A minibinder for a betaproteobacterial DUF3806 protein

The starting design was a 94-residue minibinder that sat with its second strand along a strand of the target, a DUF3806 domain-containing protein from Betaproteobacteria. Every structure and every verdict on binding here came from computation rather than experiment.

The target sequence: MASANAQDQKIFPLTPDDLALQVRQRAVVEKFLSSEDLRERYPSPAGKLGALRALLKGKVFSATQTYELQAMGIVLGDVFVQDMGFKWVIVQDSVGRDFALQYKDSSVFLFPLTMISKRVEQGEDVDVFDLYNGIAAEASAQLQTAGYAKP

The starting binder: MREEYRRAVEELDRIFREHGLYIRDRILIIIVARSDGEGVEAAENIIRELRRYDVDIIVIIEVEDEEELEEKIEELKERFPRVPDEAIELLARV

Structure prediction before any mutation:
Amino acid sequence: MASANAQDQKIFPLTPDDLALQVRQRAVVEKFLSSEDLRERYPSPAGKLGALRALLKGKVFSATQTYELQAMGIVLGDVFVQDMGFKWVIVQDSVGRDFALQYKDSSVFLFPLTMISKRVEQGEDVDVFDLYNGIAAEASAQLQTAGYAKP
Amino acid sequence: MREEYRRAVEELDRIFREHGLYIRDRILIIIVARSDGEGVEAAENIIRELRRYDVDIIVIIEVEDEEELEEKIEELKERFPRVPDEAIELLARV
Repeated sequence: MASANAQDQKIFPLTPDDLALQVRQRAVVEKFLSSEDLRERYPSPAGKLGALRALLKGKVFSATQTYELQAMGIVLGDVFVQDMGFKWVIVQDSVGRDFALQYKDSSVFLFPLTMISKRVEQGEDVDVFDLYNGIAAEASAQLQTAGYAKP
Repeated sequence: MREEYRRAVEELDRIFREHGLYIRDRILIIIVARSDGEGVEAAENIIRELRRYDVDIIVIIEVEDEEELEEKIEELKERFPRVPDEAIELLARV
């Protein structure tokens, strides 16, 4: 669906090609749902975080596997969508095009694609539950300051 | 036009490095921008350059005039005492 905000033409809905890419990116994580417990829990926010934690603890992807690390970022983004009510959007200008998350029509934007990858690439031992909770808390604080109810 | 915004973000990067920080490590960037056409253009260009640094969250705050801008800058300095004042001033006034 095209953006409902006629005044902000830099924010676009995902195209069919964008959606297809995200399906492929999600598959990177989903093929590692090896147990019945992981598969049963995965649809929930906590289950997605648990799957990401298992991949990170197992060091399944190296710091040079940028595509796979960013695929984990897409799944992390899905947690923000499901748990907090963010929506996937495209932020586009003359030189670049990025997946982002926007809360309703607010000016709070999250960029989950690199949240995991930039930290892994810097050698950080990422605790994905702490990462999610920290970013969610900050995003909530900014939304509350902007007059939105706590998501 | 584009070069001046790139230089502004590079200067921000330098200021952070002087304090042992890196833009890429930033969880949150708040951009305070005038709501007029020049302010909106400046904010869009700064956001574009900041996206190259893989920040986690960008928030845009629109202000109507210089007095409101200065008020928001002082609020941000008080709220985020660990961020160098120079960095807050640089972004707010580009």

Along the paired strands, binder residues D56, I58 and I60 made backbone hydrogen bonds with target F111, F109 and S107. The binder's second helix lay against the target stretch from V91 to D98, while its loops reached helical residues such as K118 and Q122. Each variant was built on the best design so far, the template, and compared with it. Mutations were carried forward only when a variant became the new template.

1. D56T changed the loop leading into the binder's second strand. Besides its backbone bond, the aspartate rested against target M115 and I135 and formed salt bridges with K118 and R119. The variant was a poorer predicted binder. It could not be placed reliably on the target, but neutral threonine presumably lacked the charge that suited this basic patch.

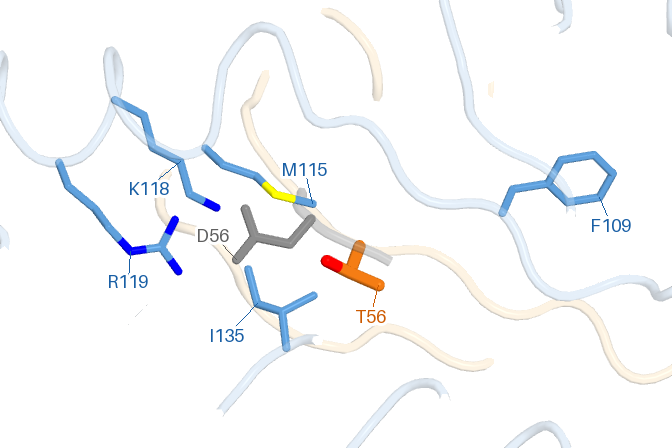
D56T laid onto the earlier design's pose near target M115, K118, R119 and I135, with the old side chain gray, the new one orange and target residues blue. Only one of the repeated predictions is pictured each time, with dashes for its possible hydrogen bonds; some don't hold up in repeat predictions, and the text doesn't count them.

2. I47F replaced an isoleucine in the second helix that had no consistent contact with the target. The calculation strongly favored it, and it became the template. The ring lay against target V91, F109 and F111, probably reaching a hydrophobic patch that isoleucine was too short to cover. Binder R52 also gained contact with target V95, and binder I57 with target A139.

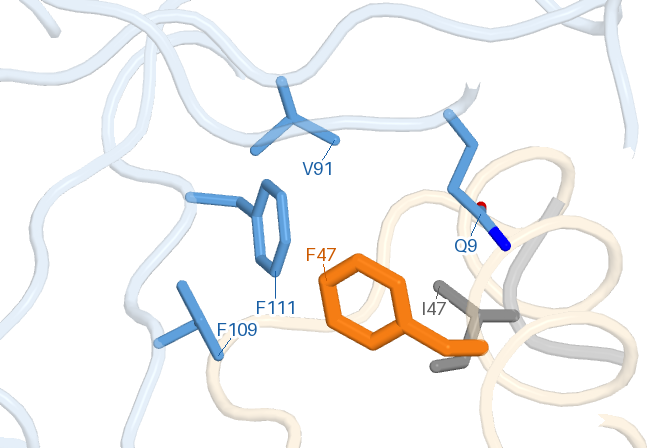
I47F with target Q9, V91, F109 and F111.

3. D54I altered a loop aspartate that leaned on target T114 and hydrogen-bonded to K118 through its backbone. This mutation was disfavored. Isoleucine kept those contacts and added packing against K118, although binder I57 lost touch with target A139. An acid may simply have been the better neighbor for that lysine.

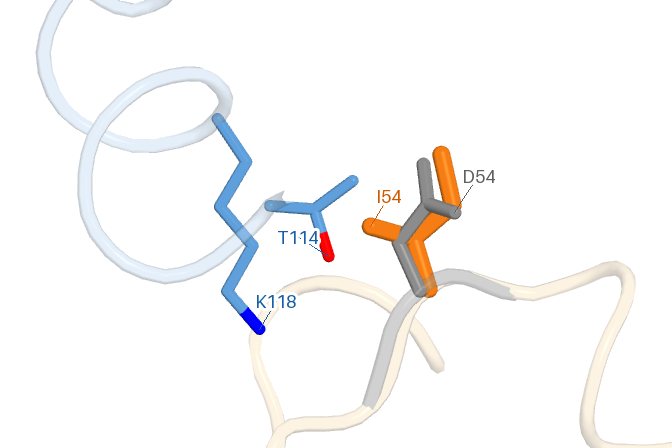
D54I beside target T114 and K118.

4. In the second helix, R51N replaced an arginine that touched target V91 and F111, formed salt bridges with D93 and D98, and hydrogen-bonded to the G96 backbone. The result was a far poorer predicted binder. No dependable placement emerged, most likely because asparagine had neither the reach nor the charge to engage those aspartates.

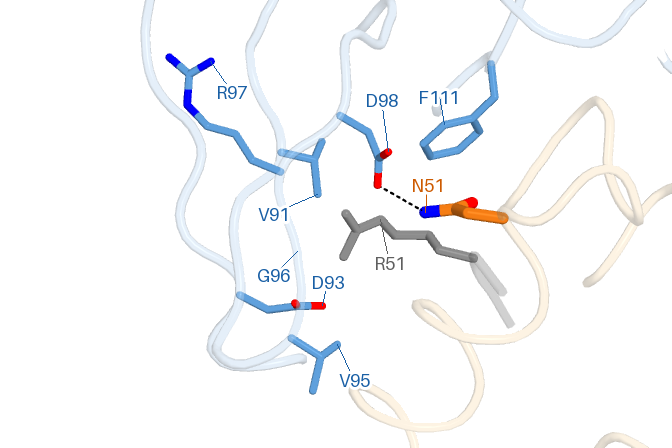
R51N among target V91, D93, G96, D98 and F111.

5. I58P fell in the second strand, where isoleucine paired with the backbone of target F109 and rested on F111. The calculation heavily disfavored it. The binding geometry became uncertain. Proline has no backbone NH and fits poorly within a sheet, so it probably disrupted the strand pairing.

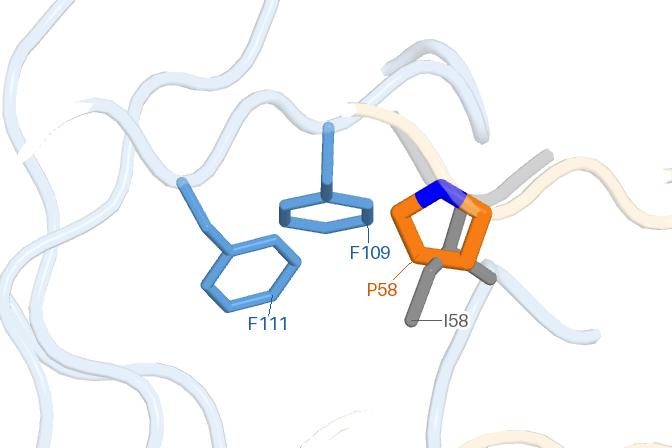
I58P with target F109 and F111.

6. R2L, in the first helix, replaced an arginine that hydrogen-bonded to target S94. This was a better predicted binder and took over as the template. Leucine made no lasting contact with the target, so the contacts did not explain the gain.

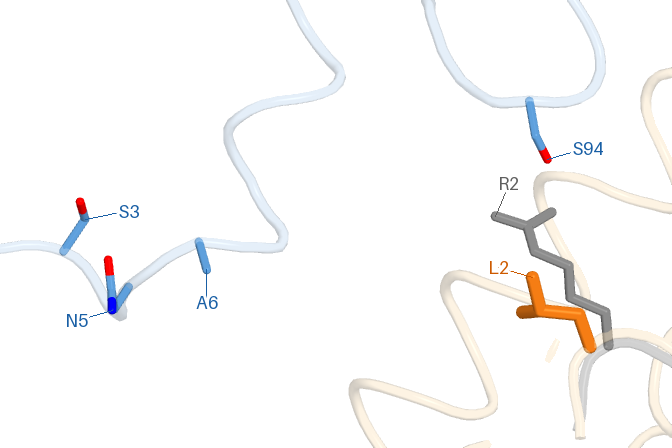
R2L near target S3, N5, A6 and S94.

7. R52F put an aromatic ring in the second helix, where arginine had lain against target V95. It was disfavored by the calculation. Phenylalanine touched the same valine and gained no other partner, leaving the cause unclear. Arginine's charge may have suited the nearby acidic surface.

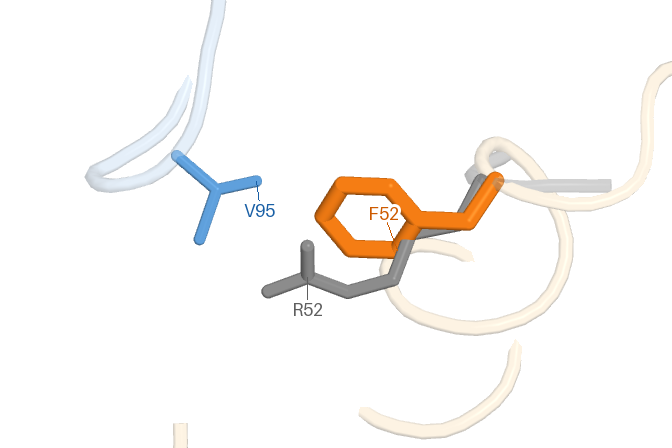
R52F beside target V95.

8. I27Q and D56Q came together, both in binder loops. I27 had touched target E138, while D56 had its backbone bond to F111, packing with M115 and I135, and salt bridges to K118 and R119. The pair gave a much poorer predicted binder. Its position on the target was unresolved. Losing the charge at 56 would fit the D56T result, but the share due to each mutation remained unknown.

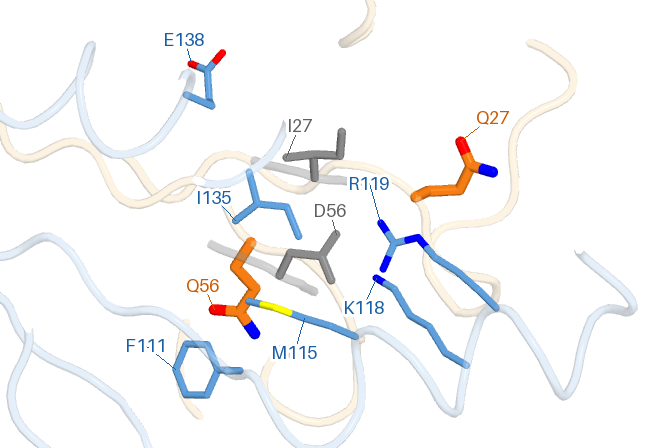
D56Q and I27Q laid onto the earlier design's pose, with target F111, M115, K118, R119, I135 and E138.

9. I57Y enlarged a second-strand residue nestled among target L110, I135, E138 and A139. The calculation disfavored the change. Tyrosine traded I135 for V108 and hydrogen-bonded to the E138 backbone, but binder R24, D25 and L28 lost their respective contacts with target E121, Q122 and E138. The bulkier ring may have nudged that neighboring segment away.

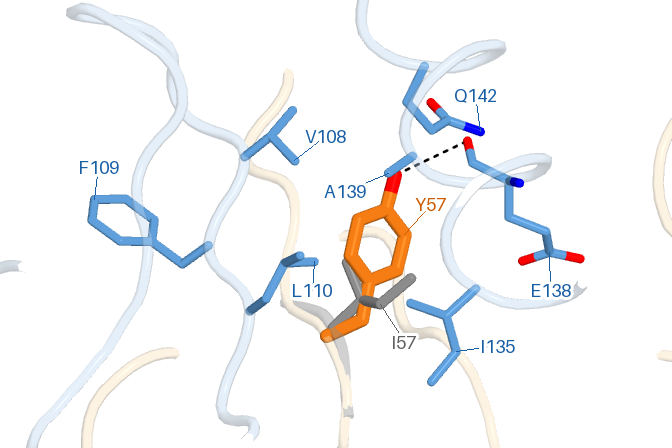
I57Y among target V108, L110, I135, E138 and A139.

10. Y22R and F80Y changed two loop residues, neither in regular contact with the target. The variant was favored, and both mutations entered the template. R22 only grazed target Q122, whereas Y80 hydrogen-bonded to E138 and Q142. Binder R24 lost its salt bridge to target E121. The new hydroxyl was a plausible source of the gain, but neither mutation was tested alone.

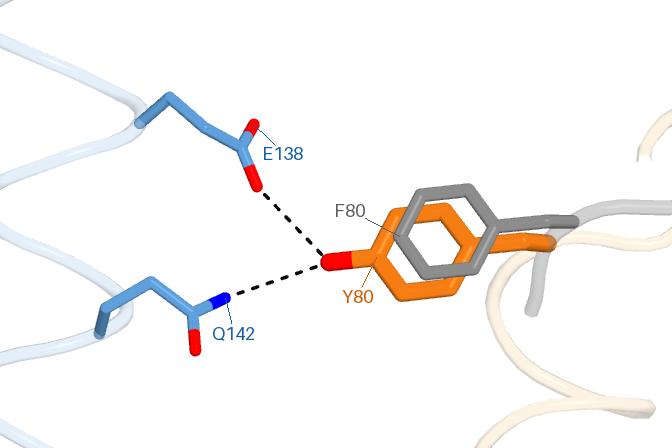
F80Y with target E138 and Q142.

11. V55Y replaced a loop valine that just brushed target F111 and K118. A poorer predicted binder resulted. Tyrosine made the same faint contacts, so the interface offered no clear explanation. Perhaps the loop accommodated the large ring less easily.

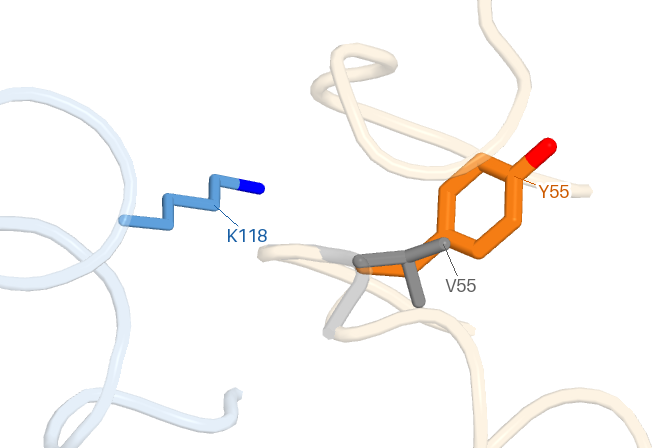
V55Y near target K118.

12. R51K was then combined with V55Y. The valine had been at the fringe of target F111 and K118, while the arginine engaged V91, F111, D93, D98 and the G96 backbone. This combination was strongly disfavored. Y55 stayed peripheral, and K51 kept the packing and salt bridges but lost the G96 hydrogen bond. Binder R52 also lost contact with target V95. Since V55Y alone had cost less, lysine probably added to the penalty, suggesting that arginine's broad hydrogen-bonding head mattered beyond its charge.

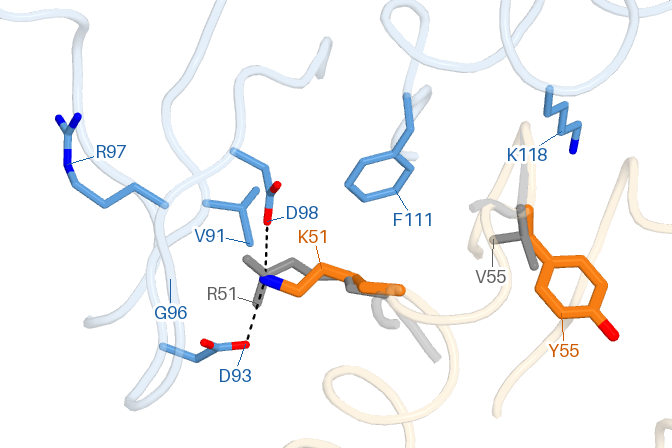
R51K and V55Y with target V91, D93, G96, D98, F111 and K118.

13. V40A trimmed a second-helix valine that had no persistent partner on the target. Predicted binding was essentially unchanged, and the template kept valine. Alanine only skimmed target A6, which suggested that this position contributed little to the interface.

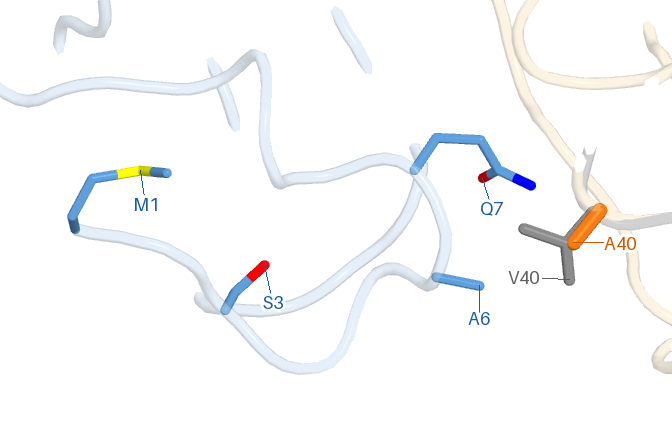
V40A near target M1, S3, A6 and Q7.

14. R26Q neutralized a loop arginine in marginal contact with target K118. The calculation favored this variant, making it the template. Glutamine's contact was just as light, while binder R51 gained a hydrogen bond to the target V91 backbone. Removing a positive charge near K118 may have eased repulsion.

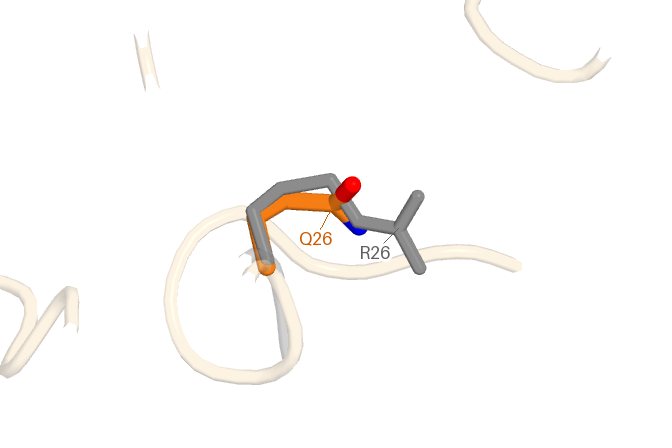
R26Q, with no target residue close enough to be drawn.

15. I60R changed a second-strand residue whose backbone hydrogen-bonded with target S107. It was a poorer predicted binder. Arginine preserved that bonding, although binder R51 lost its bond to the target V91 backbone. The local contacts did not account for the result, but isoleucine's preference for strands may have helped hold this edge in shape.

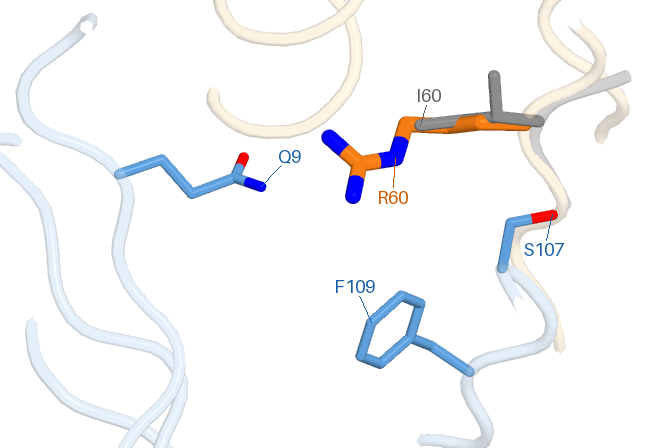
I60R with target Q9, S107 and F109.

16. D25K and E44D were made together. In its loop, D25 had hydrogen-bonded to target Q122, and in the second helix E44 had formed a salt bridge with target K10 while lying near the like-charged D8. The calculation disfavored the pair by a wide margin. Both new residues barely reached those neighbors, and binder R51 lost its bond to the target V91 backbone. Lysine may have been unwelcome near the basic helix, and aspartate too short for K10, but their effects could not be separated.

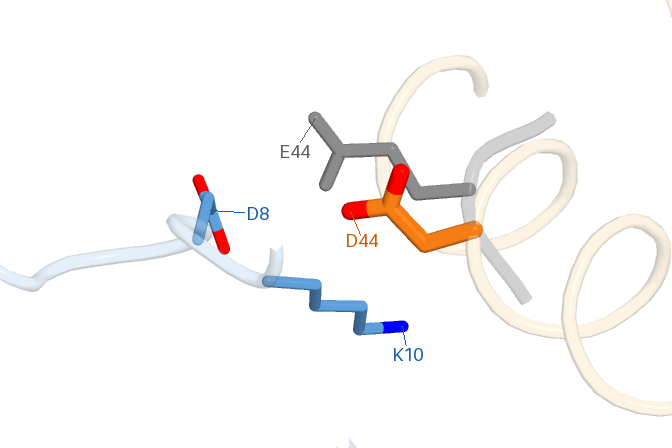
E44D beside target D8 and K10.

The best design overall was variant 14, carrying R2L, Y22R, R26Q, I47F and F80Y. It was a far better predicted binder than the start, with a confidently modelled interface.

Its sequence: MLEEYRRAVEELDRIFREHGLRIRDQILIIIVARSDGEGVEAAENIFRELRRYDVDIIVIIEVEDEEELEEKIEELKERYPRVPDEAIELLARV

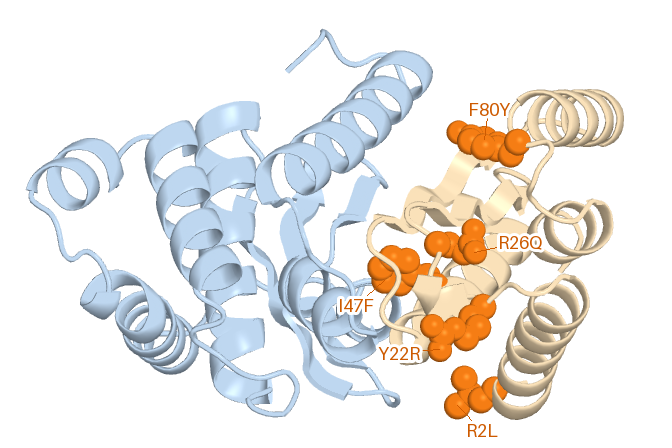
The whole final complex, with the target pale blue, the binder pale orange and the side chains that differ from the start as orange spheres.

So what did this target want from a binder? The predictions favored an unbroken backbone pairing between binder residues 56 to 60 and target S107 to F111, with isoleucine retained at 57, 58 and 60. On the binder's second helix, they favored phenylalanine at 47 against target F109 and F111, and arginine at 51 to meet target D93, D98 and the nearby backbone. Facing the basic patch of target K118 and R119, they preferred aspartate at binder positions 54 and 56, and glutamine over arginine at 26. Tyrosine at 80, bonded to target E138 and Q142, was favored in company with R22, and leucine at 2 was favored without an evident contact.

The predictions argued against proline in the pairing strand, against replacing binder R51 or D56, and against making D25K and E44D together. An aromatic ring helped at 47, where it reached a hydrophobic patch, but those tried at 52, 55 and 57 all lowered predicted binding.